# Designing a minibinder for thymidylate kinase

The target is thymidylate kinase from Paenibacillaceae.

Target sequence: MDKDEHIQLLNRHVDYLEQQCNWMDSLGHTKPSTSVFYLLERFHLNHRAAFINSAAIEILEKRLSRLNAHCILLTLTEDVVKPRFIESRSETWKSYVMESHSTVSEACQKFLEDQEKLRMCAKQSLVPTLEINTDEADWDSYAEQILTRIQLNGS

Starting binder sequence: MPIILIEHKEPSEVTIKLTKENAKKLGAGEITYFYPNGETEIIPLGDENAKYKIDPYLDVEKYLQ

In silico complex, binder last:
Amino acid sequence: MDKDEHIQLLNRHVDYLEQQCNWMDSLGHTKPSTSVFYLLERFHLNHRAAFINSAAIEILEKRLSRLNAHCILLTLTEDVVKPRFIESRSETWKSYVMESHSTVSEACQKFLEDQEKLRMCAKQSLVPTLEINTDEADWDSYAEQILTRIQLNGS
Amino acid sequence: MPIILIEHKEPSEVTIKLTKENAKKLGAGEITYFYPNGETEIIPLGDENAKYKIDPYLDVEKYLQ
């Protein structure tokens, strides 16, 4: 999928979200809008990092911001990358990663560089970002942090 | 209408784990999940037997190609 096809795909997803928001507004308070959540993975920041200085991504982020979207950036500390990203994964995943790297150390450094690019993109984006370090893999705790963030910003 | 974007460099398995924990805590009726490949899935939270296109054992390497 080339850049233009990726951007069209991203725009169609945001078009859907805008249509859902407009539909709910036209109904007033007759539908429980808090009973439906929309989750997007590796969306605006991954594409901002891949398509550096793209006006199309900046426009997309402005649309998301107007919809009161929240971004959650999941990160690992350097010492946790190798055990989490490589050692704990399937042999299929390890083989895939090592197709692009000479050593495990090189693969882990690329992960950290890409993670830092996402942090930089998050600072530039109009969509507010909460960074959550996931070294301990306590998904229960992280879910509570997300819910707290959404409730605080939804007031 | 909460809209949540999950950004990371790990396999999508991480987001799948996080989505399931959020479903348990939200008490919400459904989550619409947007796959990186452009597909979507509606995950009904009140149905413990709901089938997901996102399998917890989904080989996320397919989405990196």

All structures and binding outcomes here are computed estimates, untested by experiment.

## The binder's helix and strands

Problem: Do the binder mutations P11D and N22L improve or worsen binding?

Solution: They are predicted to improve it, and this design becomes the parent for the next step. In the binder's loop, Asp11 forms a salt bridge with target Arg89, where proline only rested against it. On the helix, Leu22 extends asparagine's contact with target Ala143 to Ile146 and Leu147. Both suit their surroundings, so either could be responsible.

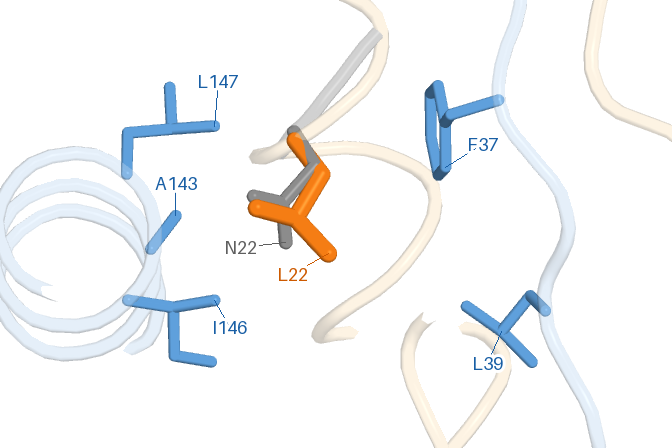
N22L near target Ala143, Ile146 and Leu147, with the old side chain gray, the new one orange and target residues blue. These views use one predicted model apiece and draw its polar contacts as dashes; some don't hold up in repeat predictions, and the text doesn't count them.

Problem: How do G38E and Y57E change binding?

Solution: They leave predicted binding about as is, and the parent stays. Glu38, in the third strand, loses glycine's backbone hydrogen bond to target His13 and only grazes the surface. Glu57, in the fourth, meets target Tyr96 as tyrosine did.

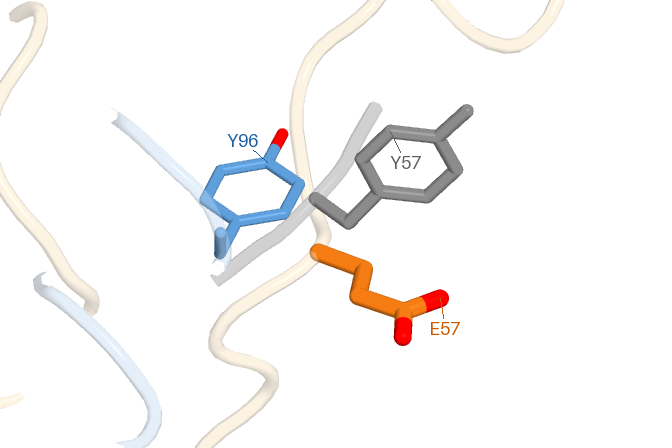
Y57E beside target Tyr96.

Problem: Would dropping L5R with E30D mean missing a better binder?

Solution: No, predicted binding declines sharply. Leu5, in the first strand, lies against target Leu40, Phe43, His44 and Cys71. Arginine adds a hydrogen bond to His44, but its charge probably suits this largely nonpolar pocket poorly. In the second strand, Asp30 loses Glu30's backbone bond to target Ser35 and its contact with Val36, which may also matter.

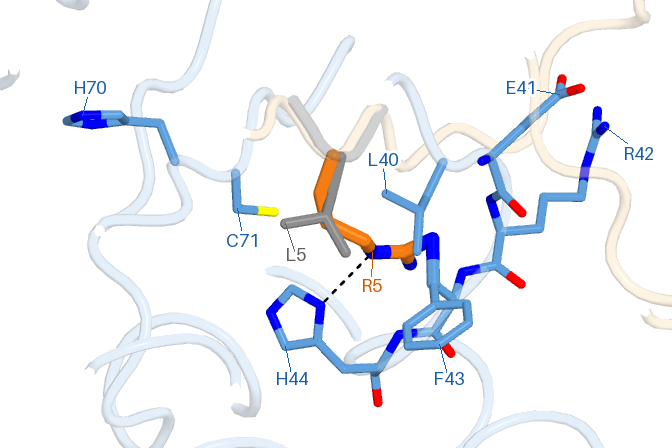
L5R among target Leu40, Phe43, His44 and Cys71.

Problem: Is binding gained or reduced with D55I?

Solution: Gained, in the prediction, and this design becomes the parent. Asp55 hardly reaches target Arg42, whereas Ile55 hydrogen-bonds to it through the backbone, and neighboring Pro56 now meets target Tyr96. Isoleucine favors extended backbones, so it may help by settling the fourth strand.

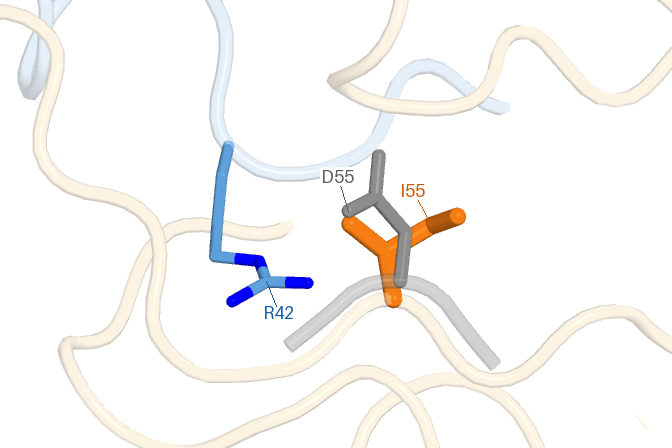
D55I beside target Arg42.

Problem: Can you tell whether Y33S with L58Y improves or worsens binding?

Solution: Neither; the pair looks neutral in the model and is not kept. Ser33 gives up tyrosine's contact with target Leu39 and hydrogen bond to Glu41. Tyr58 leaves leucine's place against target Arg42 and Asn46. The binder shifts, and new contacts, including a bond from its His8 to target Glu41, may compensate.

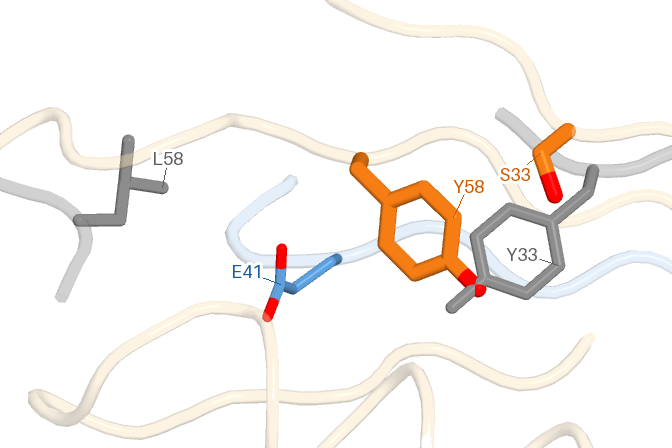
L58Y and Y33S near target Glu41, with the old binder laid onto the new pose.

Problem: What do I6V and L45E do to binding?

Solution: They erode predicted binding. Val6 keeps the first strand's backbone bonds to target Leu40 and Arg42 but loses isoleucine's contact with Ile72, suggesting that it underfills this hydrophobic site. Binder position 45, in a loop, has little target contact either way, although a charge there could affect the fold.

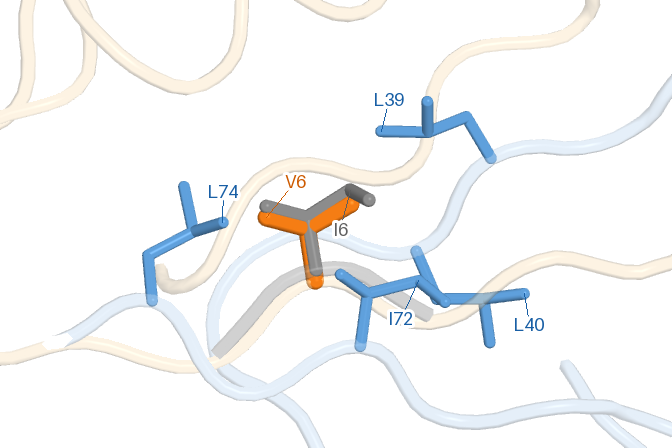
I6V near target Leu39, Ile72 and Leu74.

Problem: Would passing over E21K with F34I cost us a better binder?

Solution: No, binding is expected to decline. Lys21 removes a like-charge pairing between the helix and target Asp140, which ought to help. However, Ile34 keeps target His13 and Leu40 while losing Tyr16, Leu17 and Tyr38. The missing aromatic ring is the likelier cause, though neither mutation is tried alone.

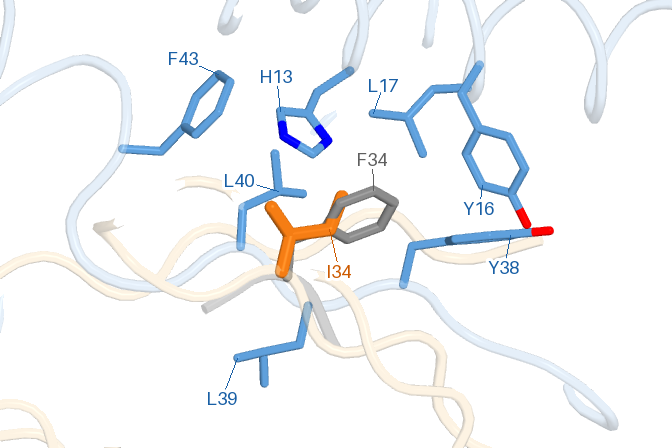
F34I near target His13, Tyr16, Leu17, Tyr38 and Leu40.

Problem: Is binding gained or reduced with H8R and E30G?

Solution: Greatly reduced, according to the model. Arg8 forms a salt bridge with target Glu41 but also sits near positively charged Arg42, and the binder's hydrogen bonds to target Asn46 are disrupted. Gly30 loses backbone bonds to target Ser35 and Phe37. Charge repulsion and a more flexible strand could both contribute.

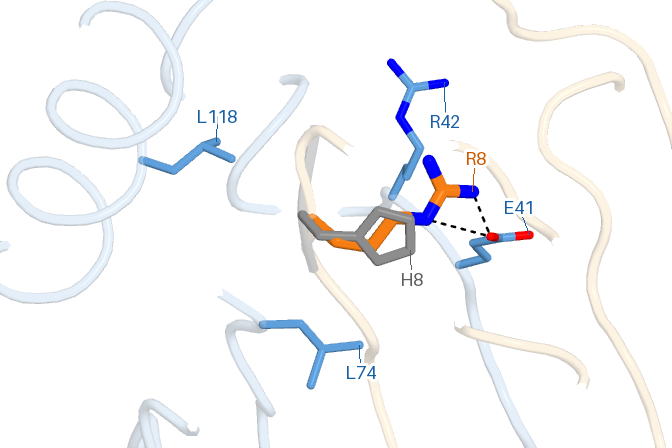
H8R near target Glu41, Arg42 and Leu74.

Problem: Do K17M and L18E improve or worsen binding?

Solution: They are predicted to worsen it greatly. Leu18 seats the helix against target Leu74, Tyr142, Ala143 and Ile146. Glu18 abandons that patch for Trp139 and a salt bridge with Arg84 as the binder shifts, while Met17 loses lysine's contact with target Trp139. The salt bridge apparently cannot replace the hydrophobic packing.

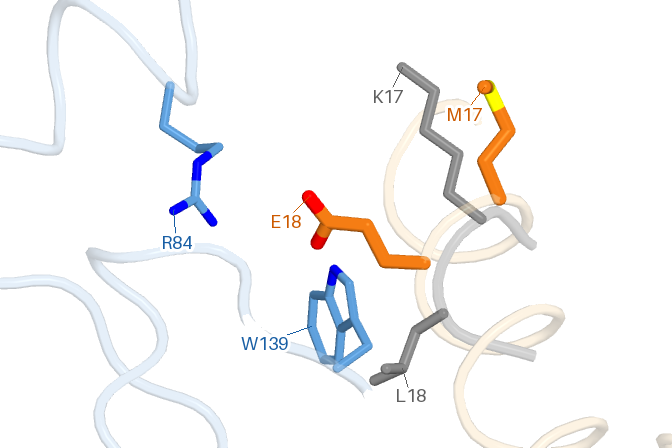
L18E and K17M near target Arg84 and Trp139, with the old binder laid onto the new pose.

## The edges of the paired strands

Problem: Briefly, how does A28L change binding?

Solution: It severely erodes computed binding. Leu28, in the loop before the second strand, keeps alanine's contact with target Ser35 and adds Phe37. Yet binder Thr32 loses its backbone bond to Phe37, so the extra bulk may disturb strand pairing.

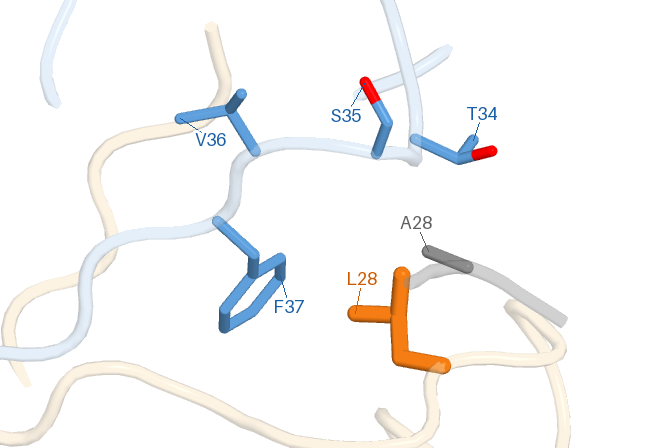
A28L beside target Ser35 and Phe37.

Problem: Would leaving out M1V with K9S mean missing a better binder?

Solution: No, predicted binding is about the same, and the parent stays. At the binder's tip, Val1 retains target Cys21, Met24 and Tyr38 but loses Gln20 and a backbone bond to Ser33. Ser9 keeps only target Phe111, giving up Asn46, Asp114 and Leu118. New contacts in a shifted pose may offset these losses.

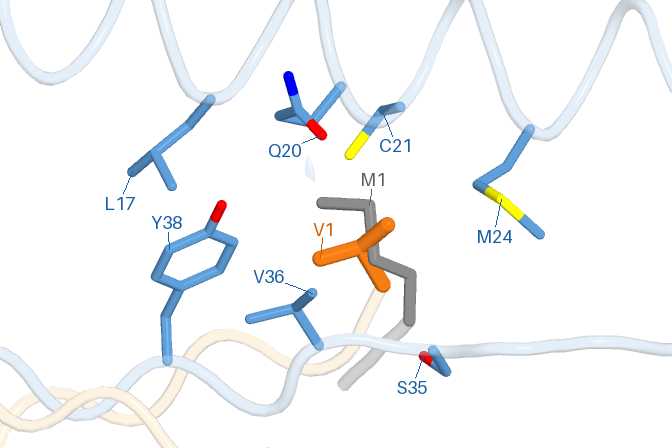
M1V near target Gln20, Cys21, Met24 and Tyr38.

Problem: Is binding gained or reduced with E30V?

Solution: Sharply reduced, in the prediction. Glu30 lies against target Val36 and makes backbone bonds to Ser35 and Phe37; Val30 only skims Phe37 and Tyr38. Valine usually suits strands, but like aspartate and glycine it loses the pairing, suggesting that glutamate helps hold this strand in place.

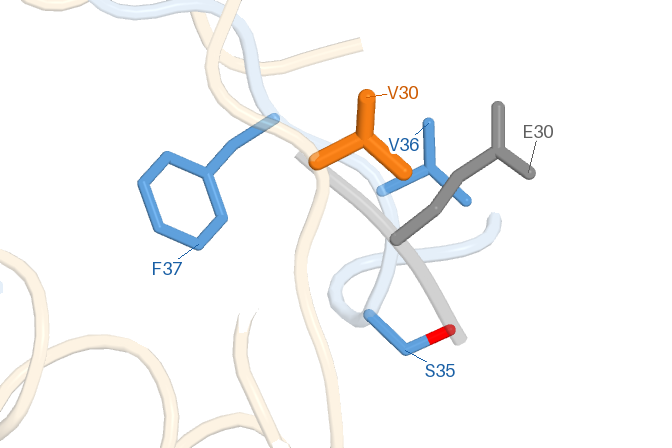
E30V beside target Ser35, Val36 and Phe37.

## The loops and the helix end

Problem: Does E10L improve or worsen binding?

Solution: It worsens modeled binding. Glu10, in the loop before the helix, forms salt bridges with target Arg84 and Arg89. Leucine keeps the contact with target Phe111 and adds Leu76 and Phe85, but these seem a poor trade for the charge pairing.

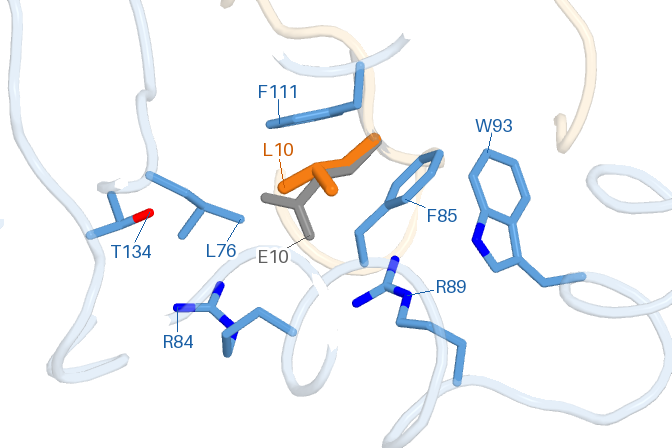
E10L among target Leu76, Arg84, Phe85, Arg89 and Phe111.

Problem: Explain how D11P and I55D change binding.

Solution: They erode predicted binding. Both restore starting residues. Pro11 loses the salt bridge to target Arg89. Asp55 gains one with target Arg42 in place of a backbone bond, while binder Pro56 stops packing against target Trp93 and Tyr96. This agrees with isoleucine's earlier benefit but does not isolate position 11.

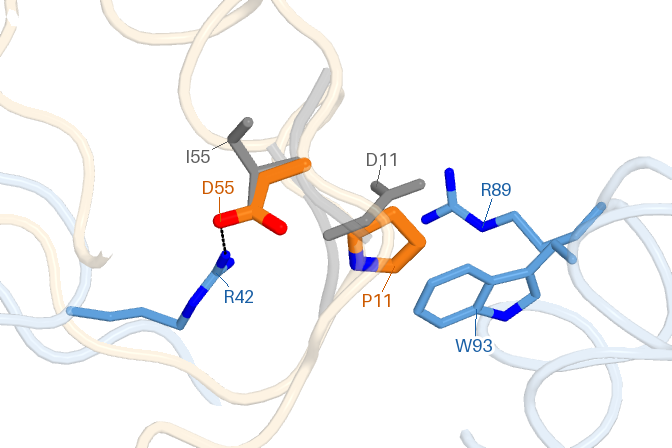
D11P and I55D near target Arg42, Arg89 and Trp93.

Problem: Would dropping L26D mean missing a better binder?

Solution: No, it is expected to bind about the same and is not kept. Leu26 ends the helix against target Thr34, Phe37 and Leu147, whereas aspartate only brushes Leu147. The contacts do not explain why this loss costs so little.

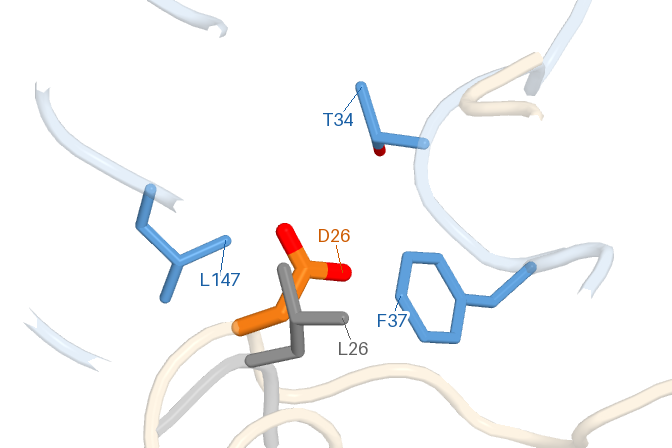
L26D near target Thr34, Phe37 and Leu147.

## The strands along the target's sheet

Problem: Is binding gained or reduced with E30A?

Solution: Reduced, by the model's estimate. Ala30 keeps none of glutamate's contacts with target Ser35, Val36 and Phe37. Small, branched and shorter acidic replacements all lose this pairing, which points to glutamate's length as one possible requirement.

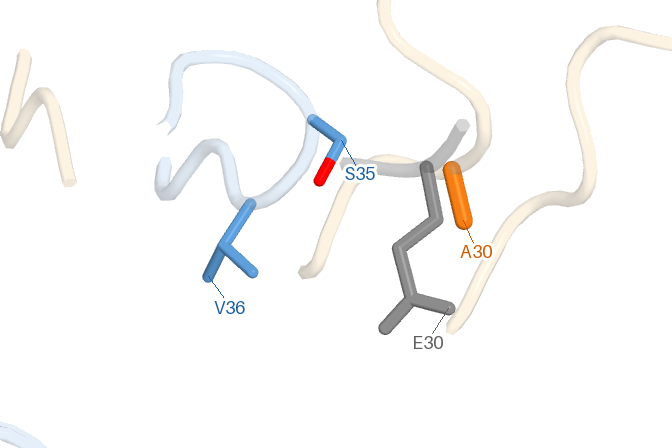
E30A beside target Ser35 and Val36.

Problem: Can you tell whether E7G improves or worsens binding?

Solution: It is predicted to worsen it greatly. Glu7 hydrogen-bonds to the target backbone from Phe43 through Asn46 and pairs with Ile72 and Leu74. Glycine loses this network, bonding instead to the backbone of target Leu40 and Arg42, and the binder shifts. The carboxylate appears to anchor the first strand.

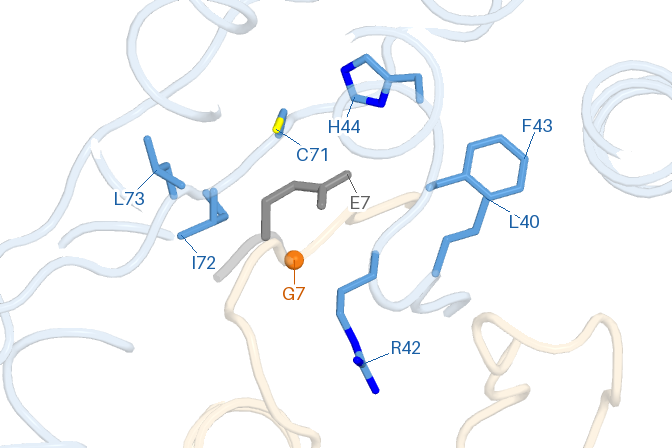
E7G near target Arg42, Phe43, His44 and Ile72.

Problem: How do P2Y and S12T change binding?

Solution: They boost predicted binding, and this design becomes the parent. Tyr2 keeps the backbone bond to target Tyr38, adds one to Val36 and reaches Leu152. Unlike proline, it has a backbone NH, which may extend the strand pairing. On the helix, Thr12 keeps serine's bond to target Glu41 but loses Arg42. The pose also shifts, so credit remains uncertain.

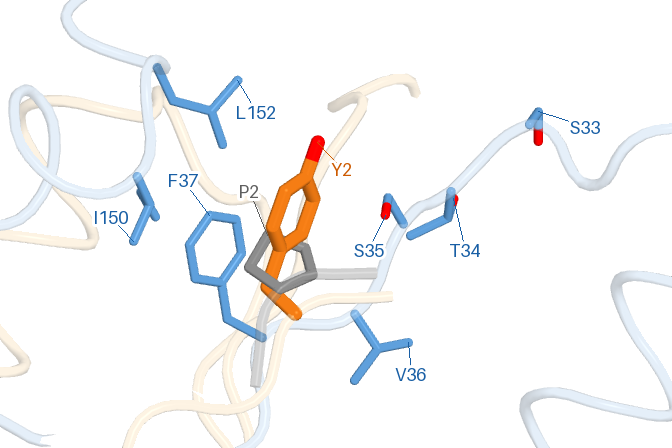
P2Y near target Val36, Phe37 and Leu152.

Problem: Would discarding L5N with E13I mean missing a better binder?

Solution: No, computed binding falls steeply. Asn5 adds hydrogen bonds to target Arg42, Phe43 and His44 but loses Leu64, and the binder shifts. As with arginine, polar bonds seem a poor substitute for leucine here. Ile13 also forfeits the helix's salt bridge to target Arg89, so the blame may be shared.

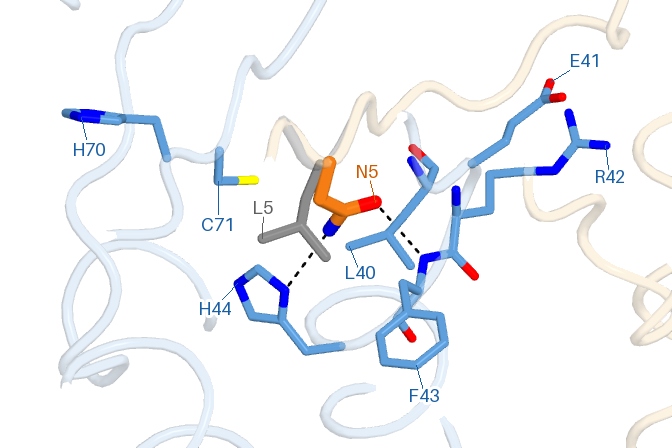
L5N among target Leu40, Arg42, Phe43, His44 and Cys71.

## What the target wants

The best design carries P2Y, P11D, S12T, N22L and D55I and is predicted to bind far better than the start.

Final binder sequence: MYIILIEHKEDTEVTIKLTKELAKKLGAGEITYFYPNGETEIIPLGDENAKYKIIPYLDVEKYLQ

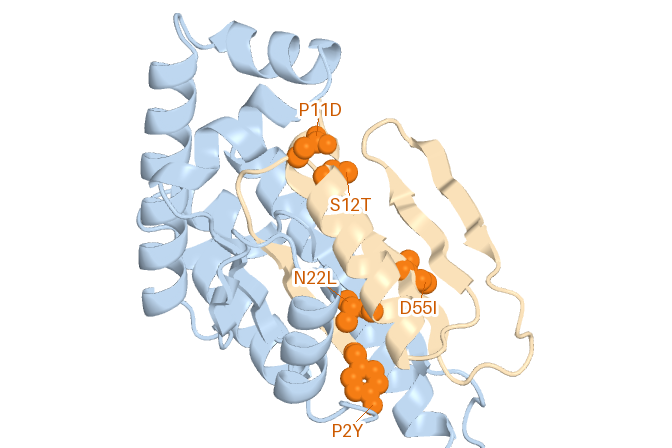
The whole final complex, with the target pale blue, the binder pale orange and side chains that differ from the start as orange spheres.

The predictions favor a first strand that pairs with the target backbone at both Val36 to Arg42 and His70 to Leu74. It does best with hydrophobic Leu5 and Ile6 and with Glu7 to grip the turn at target Phe43 to Leu45. Tyrosine at binder position 2 may extend this pairing.

Beyond that strand, the models favor acidic binder residues at 10, 11 and 13, facing target Arg84 and Arg89. They favor leucines at 18 and 22 against target Ala143 and Ile146. The evidence for Glu10 is direct, whereas the others change only in pairs.

Along target Ser35 to Glu41, earlier poses use the binder's second strand and favor Ala28, Glu30 and probably Phe34. In the final model the fourth strand, including Ile55, takes over this edge, so those preferences may depend on the pose.

The predictions argue against polar or charged residues at binder positions 5 and 18, a bulky residue at 28, and the loss of glutamate at 7, 10 or 30. Extra salt bridges or hydrogen bonds seem not to pay when they cost hydrophobic packing or backbone pairing.